User: A cysteine lies near the end of a helix in the ribonuclease P protein component from Pseudomonadota, within the site where a nanobody is modelled to sit. How do these two chains meet?

Target: MHSLPRNCRLHKATEFAAIINLKYQVSGDLIQIYMKPNRLGYARLGLIVSKKIERHAVKRNRIKRILRETFRRNRLNDQTNEIDWVIRLRRSVAKNESIKLATETRLLMLQLQQCHG

Starting nanobody: EVQLVESGGGVVQPGGSLRLSCAASGFIFTRYAMYWYRQAAGIERELIASILSSGSAAYVDSVKGRFTISRDNSENTMYLQMNSLRAEDTGLYYCAASELLFGSESTIPTEVYWGQGTLVTVSS

Predicted starting complex, target first:
Amino acid sequence: MHSLPRNCRLHKATEFAAIINLKYQVSGDLIQIYMKPNRLGYARLGLIVSKKIERHAVKRNRIKRILRETFRRNRLNDQTNEIDWVIRLRRSVAKNESIKLATETRLLMLQLQQCHG
Amino acid sequence: EVQLVESGGGVVQPGGSLRLSCAASGFIFTRYAMYWYRQAAGIERELIASILSSGSAAYVDSVKGRFTISRDNSENTMYLQMNSLRAEDTGLYYCAASELLFGSESTIPTEVYWGQGTLVTVSS
Repeated sequence: MHSLPRNCRLHKATEFAAIINLKYQVSGDLIQIYMKPNRLGYARLGLIVSKKIERHAVKRNRIKRILRETFRRNRLNDQTNEIDWVIRLRRSVAKNESIKLATETRLLMLQLQQCHG
Repeated sequence: EVQLVESGGGVVQPGGSLRLSCAASGFIFTRYAMYWYRQAAGIERELIASILSSGSAAYVDSVKGRFTISRDNSENTMYLQMNSLRAEDTGLYYCAASELLFGSESTIPTEVYWGQGTLVTVSS
């Protein structure tokens, strides 16, 4: 399993704020997704998995790994995608919902990419 | 008050077709992305198709090529045409809606509205 490169991760609060405020967003049962076009030649990912939603750090890290892997697989299929993504968790995710989380994430990302064009 | 009312569910043989409808009221329909979720017995709801007010649609792989989501913005109605139905398509189908925020100064998560569900049974 390949990890998401560090340069493809969002780090700064100002970057998260810029993406959230740009207005391209949709919500599903588990997550809310935001996007913002960039000019970097590659896609980046920021995650908001708050303690208010899931207080156990081990579970937050599991959710983050699922989301990063979903993003990485999506990124490998579209290597010229110039989009910054932010994914916010809306509610806790059980172990038996891992496939549901990945599926919803991929579908909603695809939907927003089509809106970009 | 927001309302989403599904209809069109029923019993059908494998290989058959059904058309689901979702009538929406209580909000400005063109401001909302619309979804179909499916819940099989013993499983949590899963997103299977989505459509923006522009008509841009997306599908999960398991239904791609067999199901078509559409919307009529003049009638505040979303549809799901389901063809080549299989036993694994059996379940409760939910309409859902989430506001597309454009130009909004929102820092809170967008709410998702849900219908009551309509039952689809695929059996011989």

Expert: The nanobody's CDR2 loop lies against that helix, near target Gln111 and Cys115. CDR3 follows the target strand from Tyr24 to Ser27, and the framework meets target Asp29 and Glu104. Numbering is sequential along each chain, with no antibody scheme. All structures and outcomes here are computed from predictions of the interface, not measured.

User: With that design as the baseline, what do Ala58Val in CDR2 and Glu111Pro in CDR3 do?

Expert: They give a large predicted loss. Binder Ala58 only grazes the target helix, and binder Glu111 grazes target Arg90. The variant has no reliable placement, and this step alone cannot separate the changes.

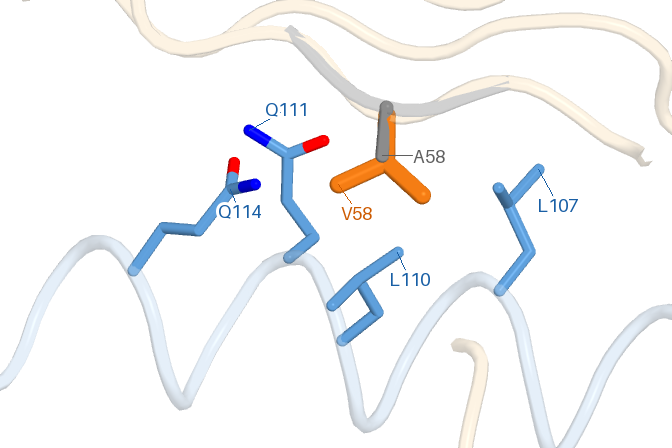
Ala58Val, overlaid on the earlier pose near target Leu107, Leu110, Gln111 and Gln114, with the old side chain gray, the new one orange and target residues blue. Dashes in these pictures mark polar contacts in a single prediction; a bond that most other predictions lack is treated as absent in the text.

User: What about Leu52Asn in CDR2 with Leu101Gly in CDR3?

Expert: The pair scores below the baseline. Leu52 rests against target Gln111 and Cys115, and Leu101 against target Gln25. The variant's position is uncertain, but giving up nonpolar surface at either place could explain the loss.

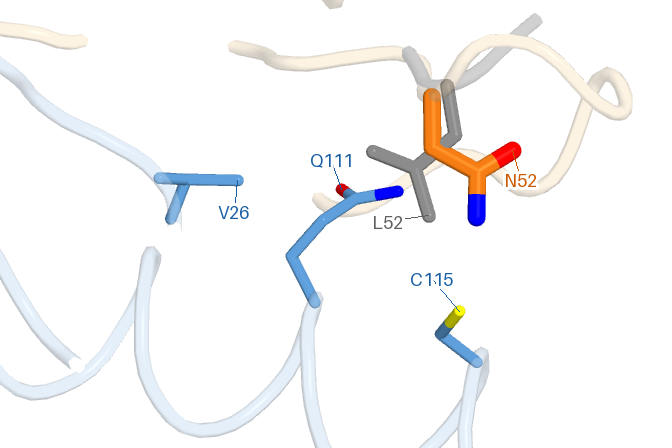
Leu52Asn, overlaid on the earlier pose, with target Val26, Gln111 and Cys115.

User: And Leu100Asn alone, in CDR3?

Expert: It is predicted to bind worse. Leu100 makes a hydrophobic contact with target Val26, which a polar amide probably replaces poorly. No dependable pose shows where the asparagine goes.

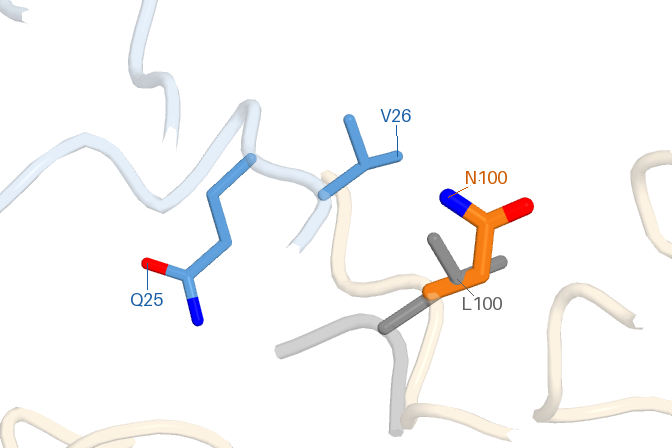
Leu100Asn beside target Gln25 and Val26.

User: How does Thr110Asn, further along CDR3, fare?

Expert: It scores about level, so the baseline stays. Thr110 hydrogen-bonds to target Gln25, whereas asparagine bonds to target Ser27, apparently an even trade along the strand.

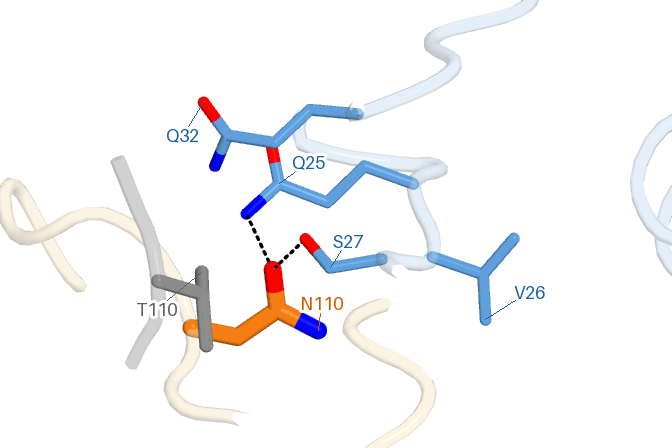
Thr110Asn with target Gln25, Val26, Ser27 and Gln32.

User: What happens with Ile51Gln in CDR2 and Val112Tyr in CDR3?

Expert: The calculation strongly disfavors them. Ile51 hardly reaches target Gln111, while Val112 sits against target Ser27 and Gly28. Tyrosine may be too bulky there, but the complex is too uncertain to tell, and either change could be responsible.

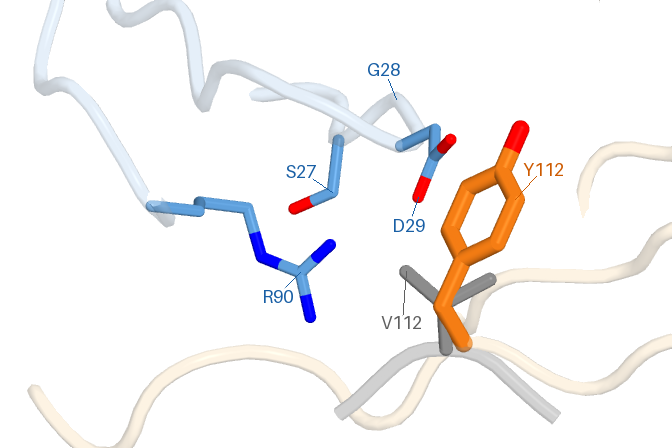
Val112Tyr with target Ser27, Gly28, Asp29 and Arg90.

User: What does Ala58Val do by itself?

Expert: It is predicted to bind better and becomes the baseline. Where alanine only brushes target Leu107, Leu110 and Gln111, valine packs against them, and binder Val60 now reaches target Leu107. The extra methyl groups likely fill space over this largely hydrophobic patch. That points to Glu111Pro as the problem in the first step, perhaps because proline constrains the CDR3 backbone.

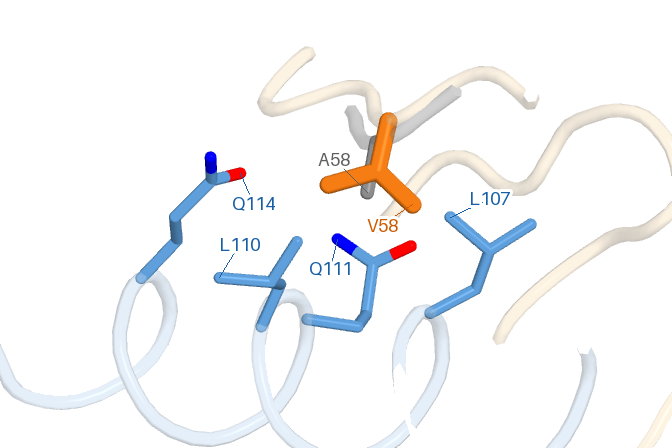
Ala58Val with target Leu107, Leu110, Gln111 and Gln114.

User: How about Ser106Tyr and Thr107Asp, both in CDR3?

Expert: The predicted effect is negative. Binder position 106 trades a faint contact with target Ile20 for one with Gln25, and Asp107 skims target Ile20 and Asn21, where threonine has no steady partner. Binder Phe102 loses a backbone hydrogen bond to target Lys23. These shifts do not clearly explain the result.

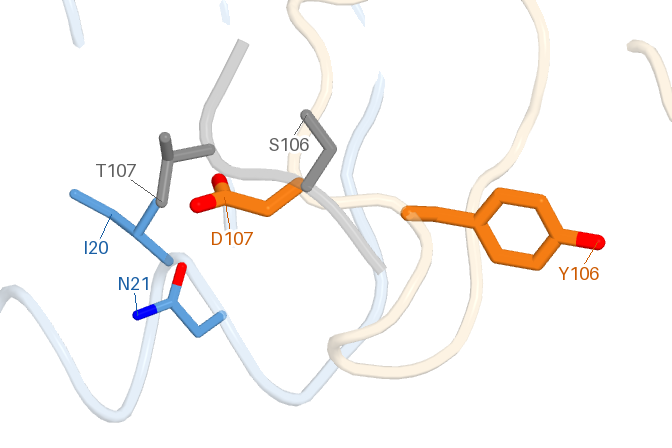
Ser106Tyr and Thr107Asp near target Ile20 and Asn21, with the old binder overlaid on the new pose.

User: And Ile108Glu with Val112Leu, in the same loop?

Expert: That is a predicted gain, and both carry forward. Binder Leu112 lies against target Gly28 and Asp29, where valine meets Ser27 and Gly28. Glu108 lightly touches target Gln25 and Gln32, while isoleucine has no lasting contact.

Nearby, binder Pro109 gains packing against target Gln32, Thr110 adds a backbone hydrogen bond to target Ser27, and Leu100 moves from target Val26 to Tyr24. Binder Leu52 leaves target Cys115, and Phe102 loses its backbone bond here too. CDR3 may fit better overall, though neither change can be credited alone.

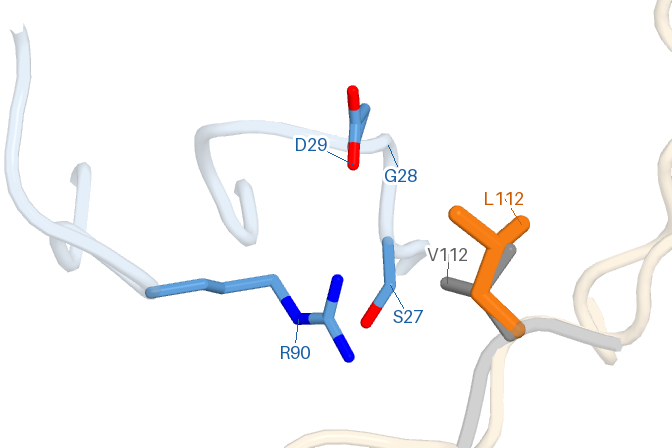
Val112Leu with target Ser27, Gly28, Asp29 and Arg90.

User: What follows from Val58Asn and Ser106Leu?

Expert: This step scores far below the baseline, with no trustworthy pose. Ser106 only skims target Ile20 and Gln25, whereas Val58 covers target Leu107, Leu110 and Gln111. A polar amide facing those leucines is a plausible cause, although Leu106 may contribute.

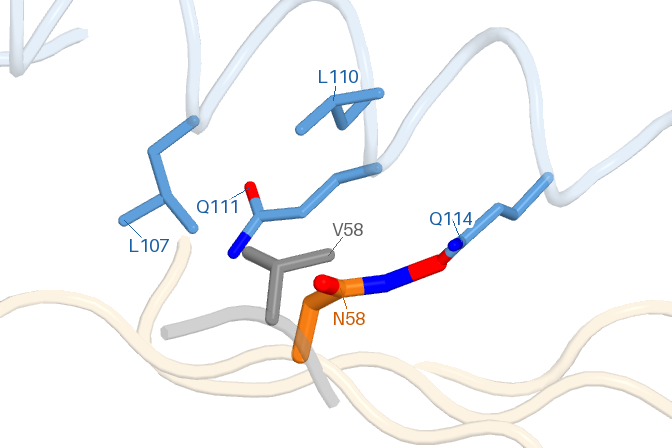
Val58Asn with target Leu107, Leu110, Gln111 and Gln114.

User: What about Ser98Arg and Gly103Tyr in CDR3?

Expert: The variant is predicted to bind much worse and cannot be placed reliably. Ser98 tucks against target Ser27 and hydrogen-bonds to its backbone, while Gly103 brushes target Asn21, Leu22 and Lys23. Both replacements are far larger, so crowding is a reasonable guess.

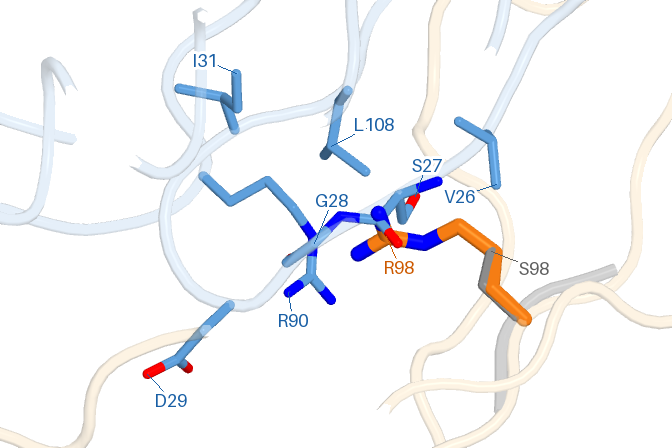
Ser98Arg, overlaid on the earlier pose, with target Val26 to Asp29, Ile31, Arg90 and Leu108.

User: And Ser98Tyr with Leu101Thr?

Expert: Another large predicted loss, again without a settled pose. Tyrosine may not fit where serine meets target Ser27. Leu101 packs against target Gln25 and pairs with it backbone to backbone, an arrangement threonine might also disturb.

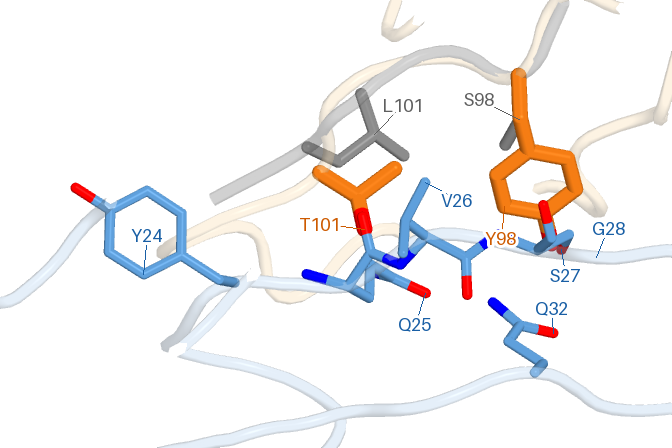
Ser98Tyr and Leu101Thr, overlaid on the earlier pose, with target Tyr24 to Gly28 and Gln32.

User: How does Ser98Ala compare?

Expert: It scores below the baseline. Alanine still touches target Ser27 but lacks the hydroxyl that bonds to its backbone. Binder Thr110 also loses its backbone bond to that serine, Leu100 slips from target Tyr24 to Val26, and Leu52 regains target Cys115. Small size alone seems insufficient at binder position 98.

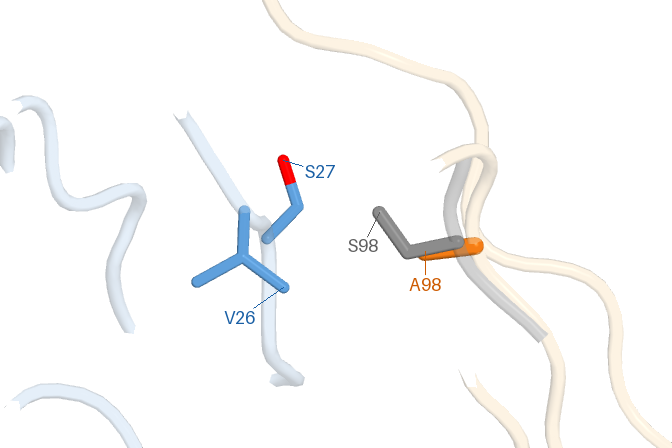
Ser98Ala beside target Val26 and Ser27.

User: What if Ser98Ala comes with Phe102Arg in CDR3?

Expert: The predicted effect is strongly negative. Arginine lies against target Tyr24 as phenylalanine does, but Ala98 now scarcely reaches target Ser27. Binder Ile51 and Leu101 lose backbone bonds to target Gln111 and Gln25 respectively, and Leu100 leaves target Tyr24. In this setting, arginine appears to deepen the loss from alanine.

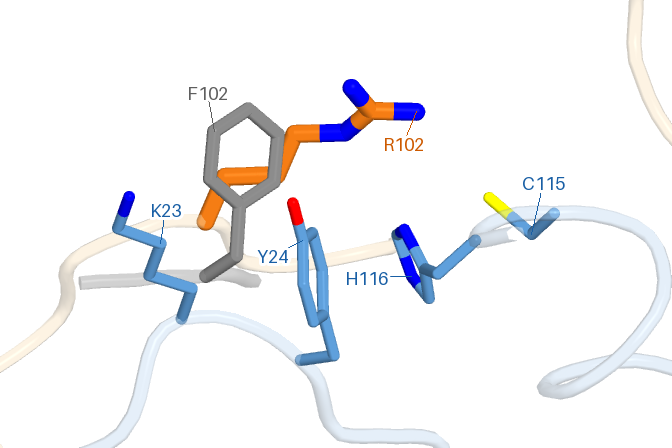
Phe102Arg with target Lys23, Tyr24, Cys115 and His116.

User: And Phe102Arg with Thr30Ile in CDR1?

Expert: That pair is heavily disfavored by the calculation. Binder position 30 has no steady target contact before or after. Arg102 gives up phenylalanine's packing against target Tyr24 and only grazes Lys23. Binder Ile51 loses its bond to target Gln111, and Thr107 and Pro109 leave target Ile20 and Gln32, although Leu52 recovers target Cys115. The cause of this apparent loosening is unclear.

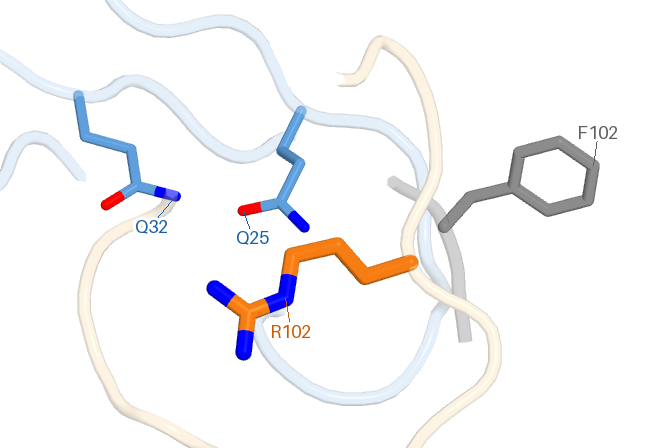
Phe102Arg with target Gln25 and Gln32, the old binder overlaid on the new pose.

User: What do Tyr35Gly in CDR1 and Thr110Ser do?

Expert: They score far below the baseline. Tyr35 hydrogen-bonds to the backbone of target Ser27 and packs against target Ser27 and Leu108, bridging strand and helix. Glycine keeps none of this. Ser110 still bonds to target Ser27, but its backbone bond moves to target Gln25. Binder Leu47, Leu100 and Thr107 also lose packing. The missing ring is the likelier cause.

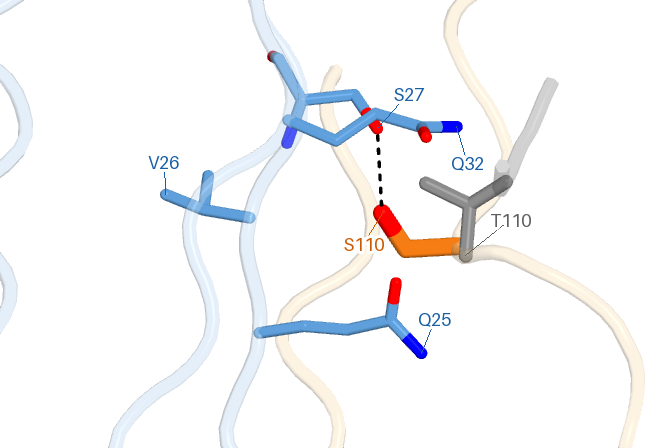
Thr110Ser with target Gln25, Val26, Ser27 and Gln32.

User: How about Tyr35Leu with Ile51Tyr?

Expert: The predicted loss is large. Leu35 only brushes target Ser27 and Gln111, and Tyr51 lacks isoleucine's backbone bond to target Gln111. The nanobody shifts, breaking its Arg45 salt bridge to target Asp29 and contacts from its Ser56 and Val60 to the helix. Leucine probably cannot replace tyrosine's reach and hydroxyl, though bulk at binder position 51 may also matter.

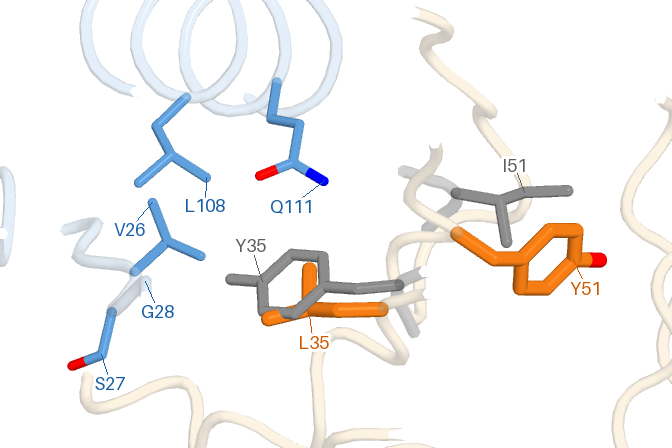
Tyr35Leu and Ile51Tyr with target Val26, Ser27, Gly28, Leu108 and Gln111.

User: And Thr110Ser on its own?

Expert: The predicted effect is about neutral, so threonine stays. Serine keeps the hydrogen bonding to target Ser27 and also reaches its backbone, while binder Thr107 leaves target Ile20. Threonine's methyl seems dispensable, which implicates Tyr35Gly in the earlier pairing.

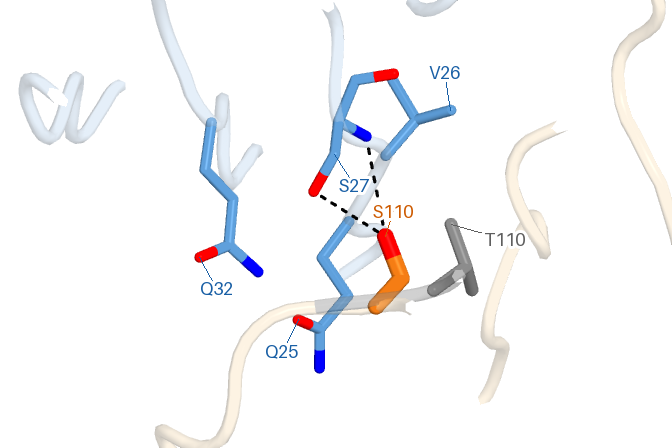
Thr110Ser beside target Gln25, Val26, Ser27 and Gln32.

User: What about Ala33Ile in CDR1 with Phe102Arg?

Expert: This pair scores above the baseline, and both are kept. Ala33 hardly reaches target Val26, whereas isoleucine packs against target Val26 and Gln111. Arg102 only skims target Lys23 and Tyr24, and binder Leu52 regains target Cys115. Since the other variants with Arg102 score poorly, a plausible reading is that Ile33 helps by filling space between strand and helix, but no step isolates it.

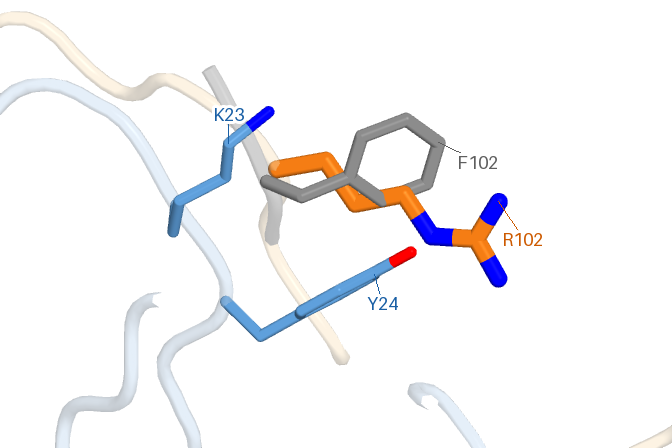
Phe102Arg beside target Lys23 and Tyr24.

User: Which design ranks highest overall?

Expert: That one, which is predicted to bind far better than the start and has a confidently modelled interface. It carries Ala33Ile, Ala58Val, Phe102Arg, Ile108Glu and Val112Leu.

Final nanobody: EVQLVESGGGVVQPGGSLRLSCAASGFIFTRYIMYWYRQAAGIERELIASILSSGSAVYVDSVKGRFTISRDNSENTMYLQMNSLRAEDTGLYYCAASELLRGSESTEPTELYWGQGTLVTVSS

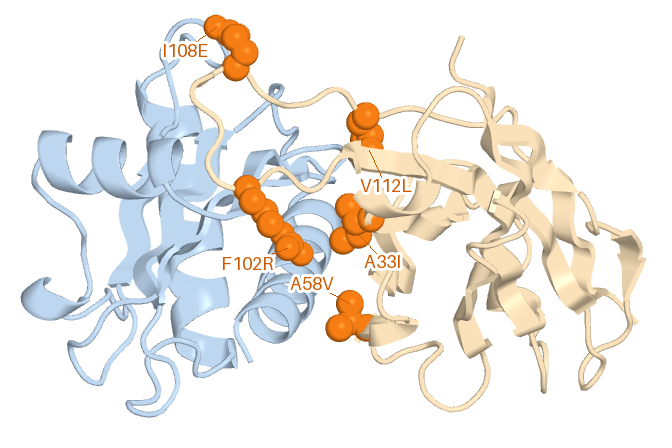
The whole final complex, with the target pale blue, the binder pale orange and side chains that differ from the start as orange spheres.

User: So what does this target want from a binder?

Expert: The predictions favor nonpolar packing on its helix and hydrogen bonds along its strand. The best-supported binder choices are valine at 58 over target Leu107 and Leu110, tyrosine at 35 between target Ser27 and Leu108, a small hydroxyl-bearing serine at 98 against the target Ser27 backbone, and leucine at 100 beside the strand.

Aliphatic side chains at binder positions 33, 52, 101 and 112 also appear favored, though only paired changes support them. Binder position 110 accepts threonine, serine or asparagine, while Arg102 and Glu108 have no demonstrated benefit of their own. Framework Tyr37, Leu47 and Trp114 cover the area around target Asp29 and Glu104, but no step varies them.

The predictions argue against polar amides at binder positions 58 and 100, removing the ring at 35, and dropping the hydroxyl or adding bulk at 98. Proline at binder position 111 is disfavored as well, as are, less certainly, tyrosines at 51 and 112.